# A minibinder for a Nostocales nucleotidyl transferase domain

An exposed leucine on one of the target's helices offers a greasy foothold at one end of the binding site. From there the surface runs across β-strands to a loop rich in aspartate. The target is a polymerase nucleotidyl transferase domain-containing protein from Nostocales, and a 66-residue minibinder lays its first two helices over this site. Nothing here is measured: structures and outcomes alike come from computational prediction.

Target sequence: MKHPKLEEIMQELCNNLLETYQDQLIAVILFGSQARGDATPDSDFDVLVILKDLVQATKEIEKIGFFLSPLCLKYSVVISNLFYSLSRFEKEQIMLIQNIKKEGIYFYEQRTRVSSTKSSR

Starting binder: MDLREDQVIFAIIQVKNMKKALKSGKVSEEKVIKVLAKYLKFVRKKFPKEAREAVLQAFIDILEAD

The two are predicted to dock like this:
């Protein structure tokens, strides 16, 4: 099953991430049991946050704490946020990232129009 | 490997933030205890036995510090 308020929780998370990071936010991807649909009532939310430029995950985790803790309290959930830079996400070959690419659900994805008119890329 | 380390750091930071929220008076102790219980379940699910004890001790230390 999925959390009955999954859409509400993910929308609020995305809104706060967008407010915090603006154009640095590349994607927000739900993975794990909530994305697969095999969650229990006590299942956490596993979320990958992709930023354009990432120096240190610890700093980002601290930065979002101002909104994340109240969000978790409001819905009585644990939301585990992992941070990757876009380049690391594109290059990473470990099984976790491959599973996210296969079964992850995008709740936000930045669309960039800087590329030329070519269709193959 | 590195993702497990990030999840440990995440859990510890969230417990610190929950303690700050409790000290602020903006949120009830009962609410904080409910979410901390969920963090304990998260730690149990995500970490091997050896790492679980270290993370749980860190939670206790954070909660008992003034």
């Amino acid at each position: 099953m999925k959390h009955p308020k999954l859409e509400e929780i993910m929308q609020e998370l995305c809104n706060n991430l967008l407010e915090t990071y603006q154009d640095q936010l590349i994607a927000v991807i739900l993975f794990g049991s909530q994305a697969r649909g095999d969650a229990t009532p006590d299942s956490d939310f596993d979320v990958l946050v992709i930023l354009k430029d990432l120096v240190q995950a610890t700093k980002e985790i601290e930065k979002i704490g101002f909104f994340l803790s109240p969000l978790c309290l409001k819905y009585s959930v644990v939301i585990s946020n992992l941070f990757y830079s876009l380049s690391r996400f594109e290059k990473e070959q470990i099984m976790l990232i491959q599973n996210i690419k296969k079964e992850g659900i995008y709740f936000y994805e930045q669309r960039t129009r800087v590329s030329s008119t070519k269709s193959s890329r | 490997m590195d993702l497990r380390e990030d999840q440990v750091i995440f859990a510890i930071i969230q417990v610190k933030n929950m303690k700050k929220a409790l000290k602020s008076g903006k949120v009830s102790e009962e609410k904080v205890i409910k979410v901390l219980a969920k963090y304990l379940k998260f730690v149990r699910k995500k970490f091997p036995k050896e790492a679980r004890e270290a993370v749980l001790q860190a939670f206790i230390d954070i909660l008992e510090a003034d």

Each step mutates the binder and is compared with the best design so far, initially the starting sequence.

## Step 1: Asp6Gln

Asp6, in the binder's first helix, only grazes target Ala57, Ile61 and Leu82. Predicted binding strength for the Asp6Gln variant is far higher than for the starting design, and the mutation is carried forward.

Gln6 packs against Ala57 and Leu82 and hydrogen-bonds to the backbone of target Phe83, while binder Ile9 gains contact with Ile61. A longer, neutral side chain probably reaches that backbone without bringing a charge into nonpolar surroundings.

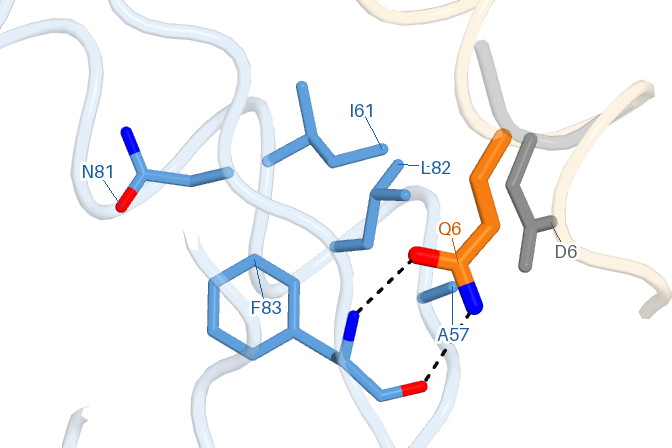
Asp6Gln beside target Ala57, Ile61, Leu82 and Phe83, with the old side chain gray, the new one orange and target residues blue. Here and below, any dashes link polar atoms that lie close in one sampled model; the text goes by what most predictions agree on, which may be fewer bonds.

## Step 2: Gln14Leu

Gln14, further along the first helix, hydrogen-bonds to target Ser69. Gln14Leu leaves predicted binding essentially where it was and is not kept.

Leucine rests on target Val78 instead. Binder Asn17 picks up contacts with Gly65 and Ser69, while binder Lys38 loses its salt bridge to Asp42. Gains and losses appear to cancel.

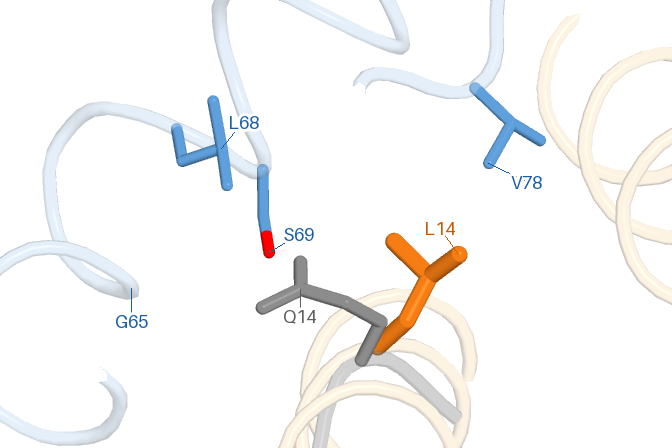
Gln14Leu with target Gly65, Leu68, Ser69 and Val78.

## Step 3: Ile13Met and Ala21Pro

In the first helix, Ile13 lies against target Ile61 and Glu62, and Ala21 brushes Leu73, the exposed leucine. Modelled affinity decreases with these mutations, and both are dropped.

Met13 retains Ile61 but loses Glu62, and Pro21 settles against Leu73. Methionine may fit less snugly, or proline, which lacks a backbone amide hydrogen, may strain the helix.

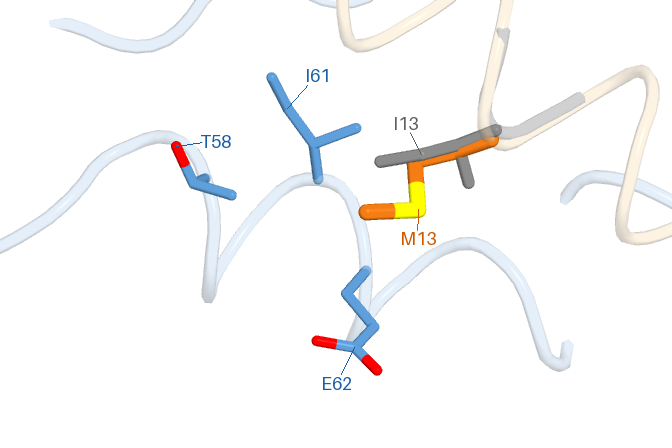
Ile13Met with target Thr58, Ile61 and Glu62.

## Step 4: Gln6Arg and Ile9Ser

Gln6 contacts target Ala57, Leu82 and the Phe83 backbone, and Ile9, one turn away, leans on Ile61. Binding is predicted to be far weaker than for the best design so far, so the pair is discarded.

The model cannot place this variant reliably, leaving no contacts to interpret. A bulky charge in a nonpolar patch and the removal of a hydrophobic side chain are both plausible causes.

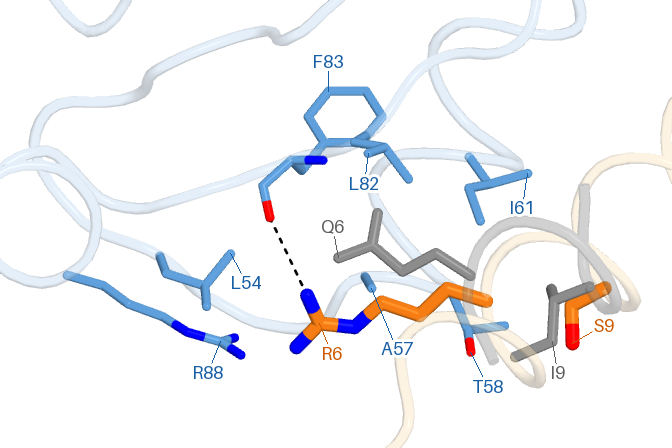
Gln6Arg and Ile9Ser with target Ala57, Thr58, Ile61, Leu82 and Phe83.

## Step 5: Gln6Arg and Lys45Pro

Here the replacement of Gln6, with its bond to the target's Phe83 backbone, accompanies a mutation in the second helix, where Lys45 skims target Asp42 and Ser43. The pair pushes predicted binding sharply downward and is set aside.

Again no trustworthy binding arrangement emerges. Arg6 is the common suspect, but it is never tested alone, and proline could itself disrupt the second helix.

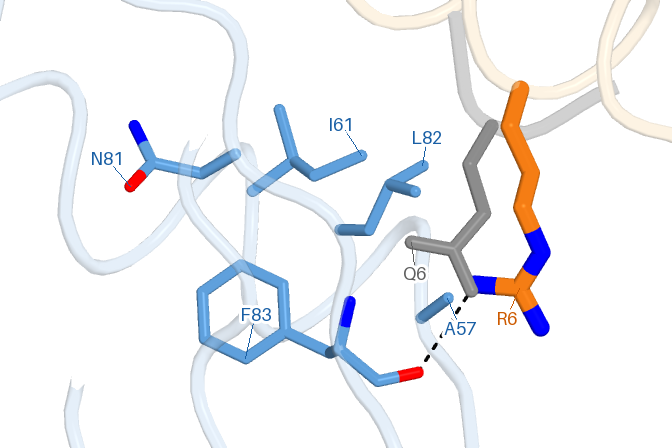
Gln6Arg with target Ala57, Ile61, Leu82 and Phe83.

## Step 6: Met1Gln and Gln7Tyr

Met1, at the binder's N-terminus, forms a backbone hydrogen bond with target Arg88. Gln7, in the first helix, now makes only glancing contact with Ser80 and Leu82. Computed affinity increases, and this double mutant becomes the best design so far.

Tyr7 lies across Ser80 and Leu82, whereas Gln1 has no lasting partner. An aromatic ring covering the target strand is the likelier source of the gain, though the mutations are not separated. The gain comes despite binder Phe42 and Lys46 losing touch with target Asp44.

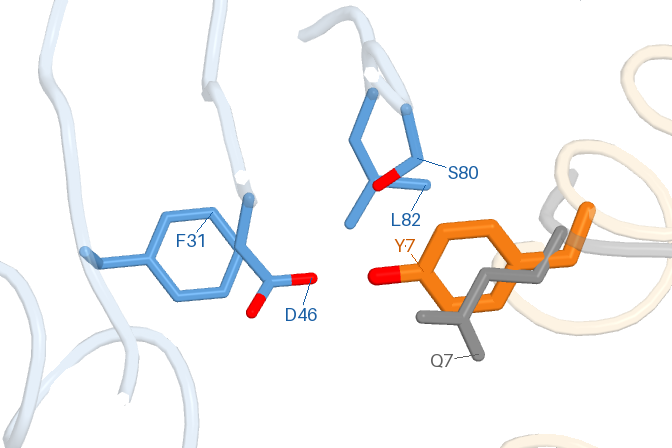
Gln7Tyr with target Phe31, Asp46, Ser80 and Leu82.

## Step 7: Phe10Arg and Lys31Arg

Phe10, in the first helix, nestles among target Leu68, Val78, Ile79 and Ser80. Lys31, in the second, rests on Leu73 and Lys74 and bonds to the Leu73 backbone. Predicted binding strength is lower for this variant, which is not retained.

Arg10 touches Ile61 and Leu68 and hydrogen-bonds to Asn81, but leaves Val78, Ile79 and Ser80. Arg31 adds bonds to Ser76 and the Lys74 backbone. The new polar contacts probably fail to repay the loss of a buried aromatic ring.

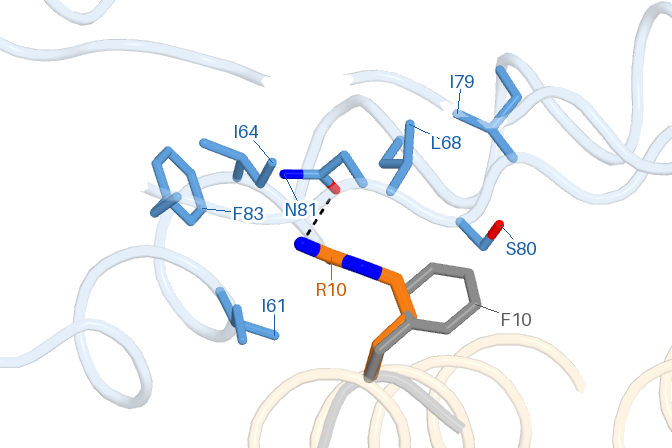
Phe10Arg with target Ile61, Leu68, Ile79, Ser80 and Asn81.

## Step 8: Tyr7Ala and Lys31Pro

Tyr7 covers target Ser80 and Leu82, while Lys31 holds Leu73 and Lys74. Together the mutations drive modelled binding steeply downward, and neither is kept.

Ala7 makes no steady contact, Pro31 scarcely reaches Leu73, and binder Val27 slips off that leucine too. The loss may reflect stripped packing on both helices, compounded by a proline within one.

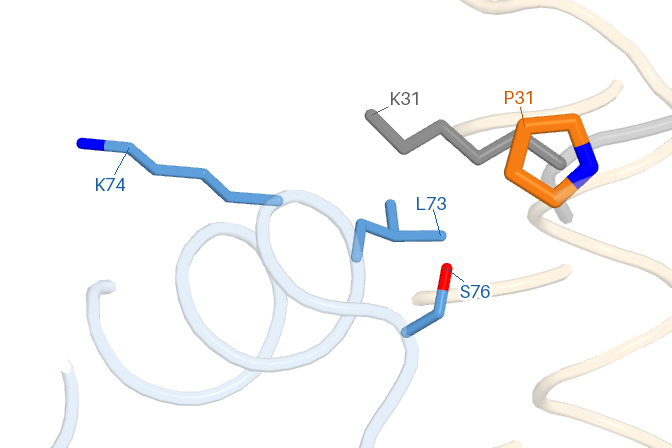
Lys31Pro with target Leu73, Lys74 and Ser76.

## Step 9: Phe10Tyr and Val32Arg

Phe10 sits between target Leu68 and the strand from Val78 to Ser80, and Val32, in the second helix, just reaches Leu73. Predicted affinity decreases greatly, so the best design so far stands.

Tyr10 keeps the ring's contacts and adds a hydrogen bond to the Ile79 backbone. Arg32 finds no stable partner, and binder Met18 loses Ser69 and Leu73. Burying a hydroxyl may be costly, or arginine may disturb the packing around Leu73; the pair leaves this unresolved.

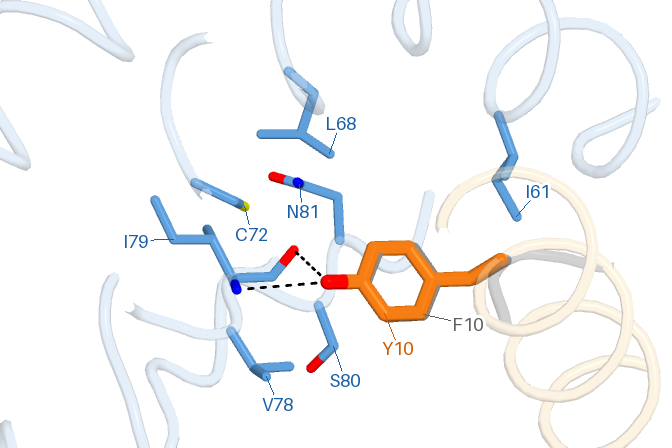
Phe10Tyr with target Leu68, Val78, Ile79 and Ser80.

## Step 10: Tyr39Leu and Lys41Leu

In the second helix, Tyr39 presses on target Val78, and Lys41 lies against Asp42, forming a salt bridge. The variant is predicted to bind more strongly and becomes the best design so far.

Each leucine keeps its predecessor's packing partner. Asp42 loses its salt bridges to binder positions 38 and 41, and binder Lys31 gives up its packing, but Lys31 and Lys38 now bond to the backbone of target Lys74 and Ser76, respectively. The helix may seat better, though neither leucine can be credited alone.

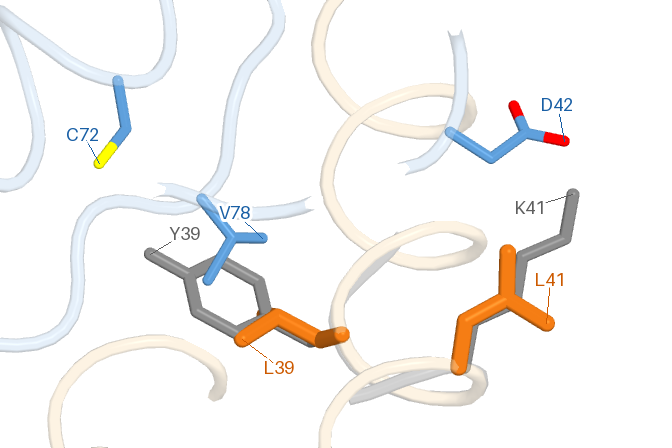
Tyr39Leu and Lys41Leu with target Asp42, Cys72 and Val78.

## Step 11: Lys45Arg and Asp66Asn

Lys45 now forms salt bridges with target Asp44 and Asp46, while the binder's C-terminal Asp66 has no regular partner. The mutations make no real difference to predicted binding and are not adopted.

Arg45 trades those bridges for a hydrogen bond to the Asp42 backbone, and Asn66 stays unengaged. This acidic edge seems to accept alternative polar pairings.

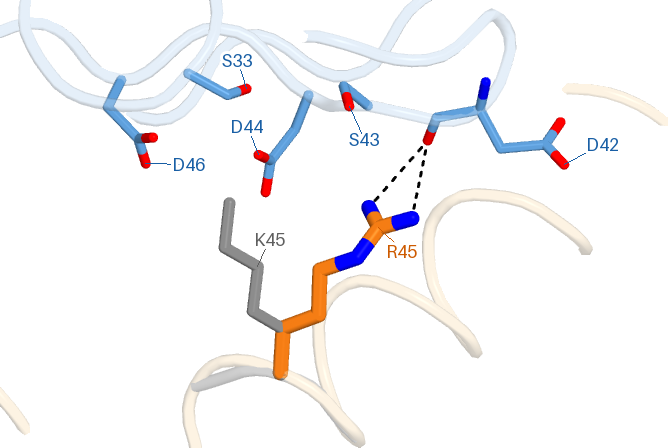
Lys45Arg with target Asp42, Asp44 and Asp46.

## Step 12: Leu3Val and Ala51Gln

Leu3, early in the first helix, touches target Leu82 and Tyr84. Ala51, in the third helix, is outside the interface. Modelled affinity is maintained, and the best design so far is unchanged.

Val3 keeps Leu82 and exchanges Tyr84 for Leu96, while Gln51 remains out of contact. The patch apparently accommodates either aliphatic side chain.

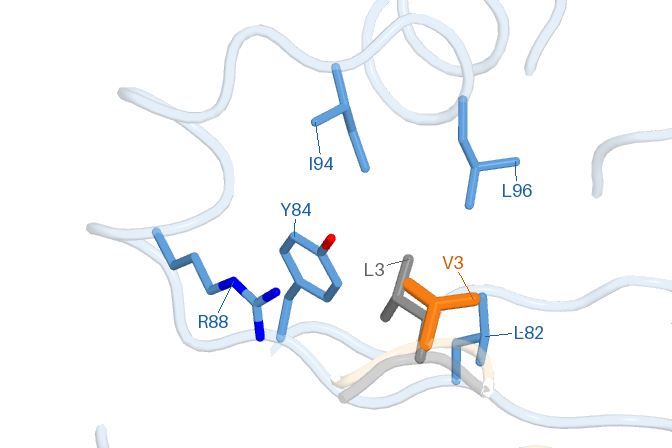
Leu3Val with target Leu82, Tyr84 and Leu96.

## Step 13: Phe47His

Phe47 lies in a binder loop after the second helix and has no steady contact with the target. Predicted binding strength is lower for Phe47His, which is dropped.

His47 is equally unengaged, so the contacts offer no explanation. Phenylalanine may help support the binder's own fold.

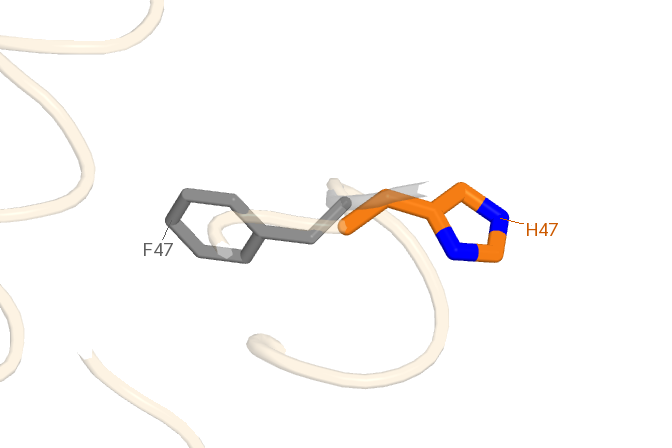
Phe47His, with no target residue near enough to be drawn.

## Step 14: Ala21Asn and Ala51Gln

Ala21 lightly touches target Leu73, and Ala51 lies away from the site. This pair leaves computed binding about level and is not carried forward.

Asn21 merely brushes target Ser69, Pro70 and Leu73, and Gln51 again has no partner. Binder Gln14 and Asn17 lose their hydrogen bonds to Ser69, and Ile13 leaves target Ile61, suggesting some slack along this stretch.

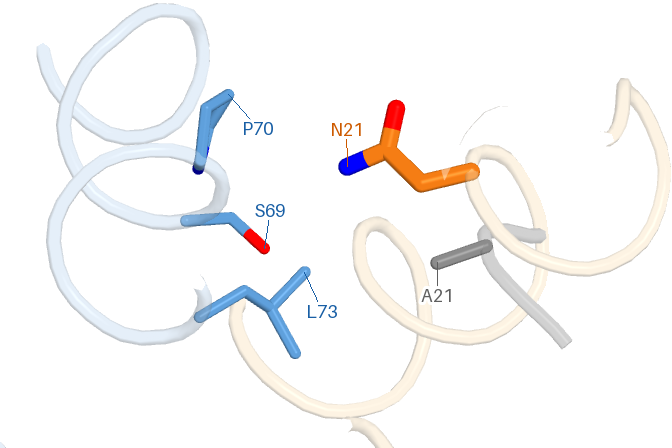
Ala21Asn with target Ser69, Pro70 and Leu73.

## Step 15: Gln6Ser

Gln6 rests on target Ala57 and Leu82 and bonds to the Phe83 backbone. Predicted affinity decreases with serine, so glutamine stays.

Ser6 only skims Ala57, Ile61 and Leu82, the backbone bond disappears, and binder Leu3 loses Tyr84. Like aspartate, serine appears too short: neutrality without reach is probably insufficient.

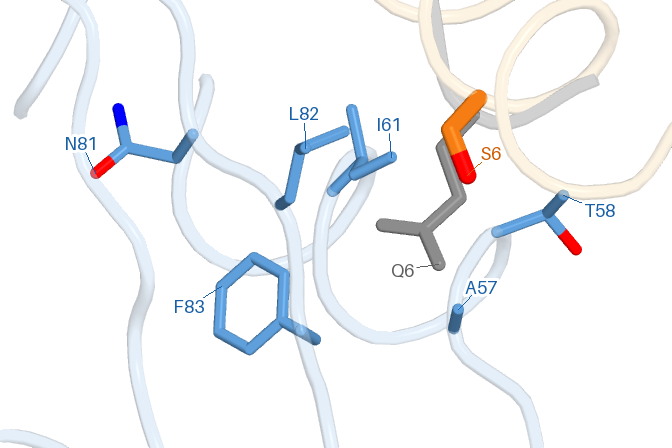
Gln6Ser with target Ala57, Ile61, Leu82 and Phe83.

## Step 16: Val27Ala and Lys45Arg

Val27, in the loop between the first two helices, touches target Leu73, and Lys45 pairs with Asp44 and Asp46. Expected binding strength is level with the best design so far, which is retained.

Ala27 still reaches Leu73, and Arg45 keeps a salt bridge to Asp44. Both mutations seem to preserve enough of the original contact.

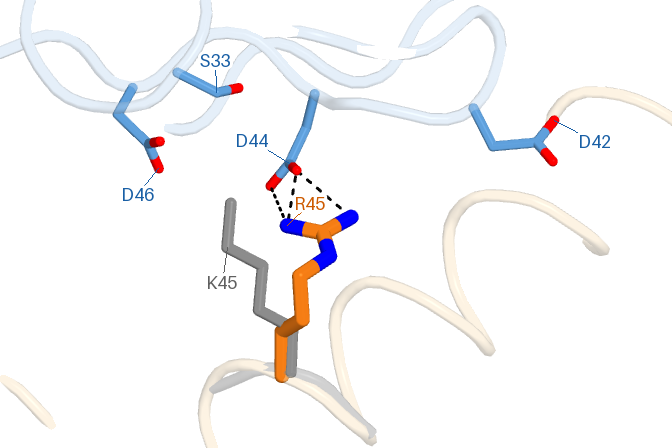
Lys45Arg with target Asp42, Asp44 and Asp46.

## The final design

The best design overall comes from step 10 and carries Met1Gln, Asp6Gln, Gln7Tyr, Tyr39Leu and Lys41Leu. Its interface is modelled with confidence, and it is predicted to bind far more strongly than the starting design.

Final binder: QDLREQYVIFAIIQVKNMKKALKSGKVSEEKVIKVLAKLLLFVRKKFPKEAREAVLQAFIDILEAD

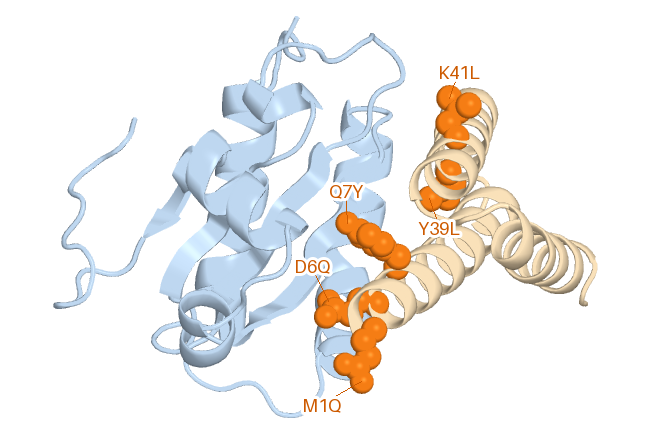
The whole final complex, with the target pale blue, the binder pale orange and side chains that differ from the start as orange spheres.

## What this target wants from a binder

The predictions favor a first helix that covers the target's nonpolar surface and reaches its strand backbone. The clearest preference is at binder position 6, where glutamine, neutral and long enough to bond to target Phe83, outperforms aspartate and serine. Evidence from paired mutations also favors tyrosine at 7 over target Ser80 and Leu82, phenylalanine at 10 against Leu68 and Val78, and isoleucines at 9 and 13 beside Ile61.

On the second helix, the favored design has leucines at 39 and 41, and lysines at 31 and 38 that bond to the target backbone. Salt bridges to target Asp42 appear dispensable. Binder positions 3, 14, 27 and 45 tolerate the alternatives tried.

The predictions argue for keeping binder Phe47 despite its lack of target contact. They also advise against helical prolines and against arginine at 6, 10 or 32, although each of these appears only alongside another mutation.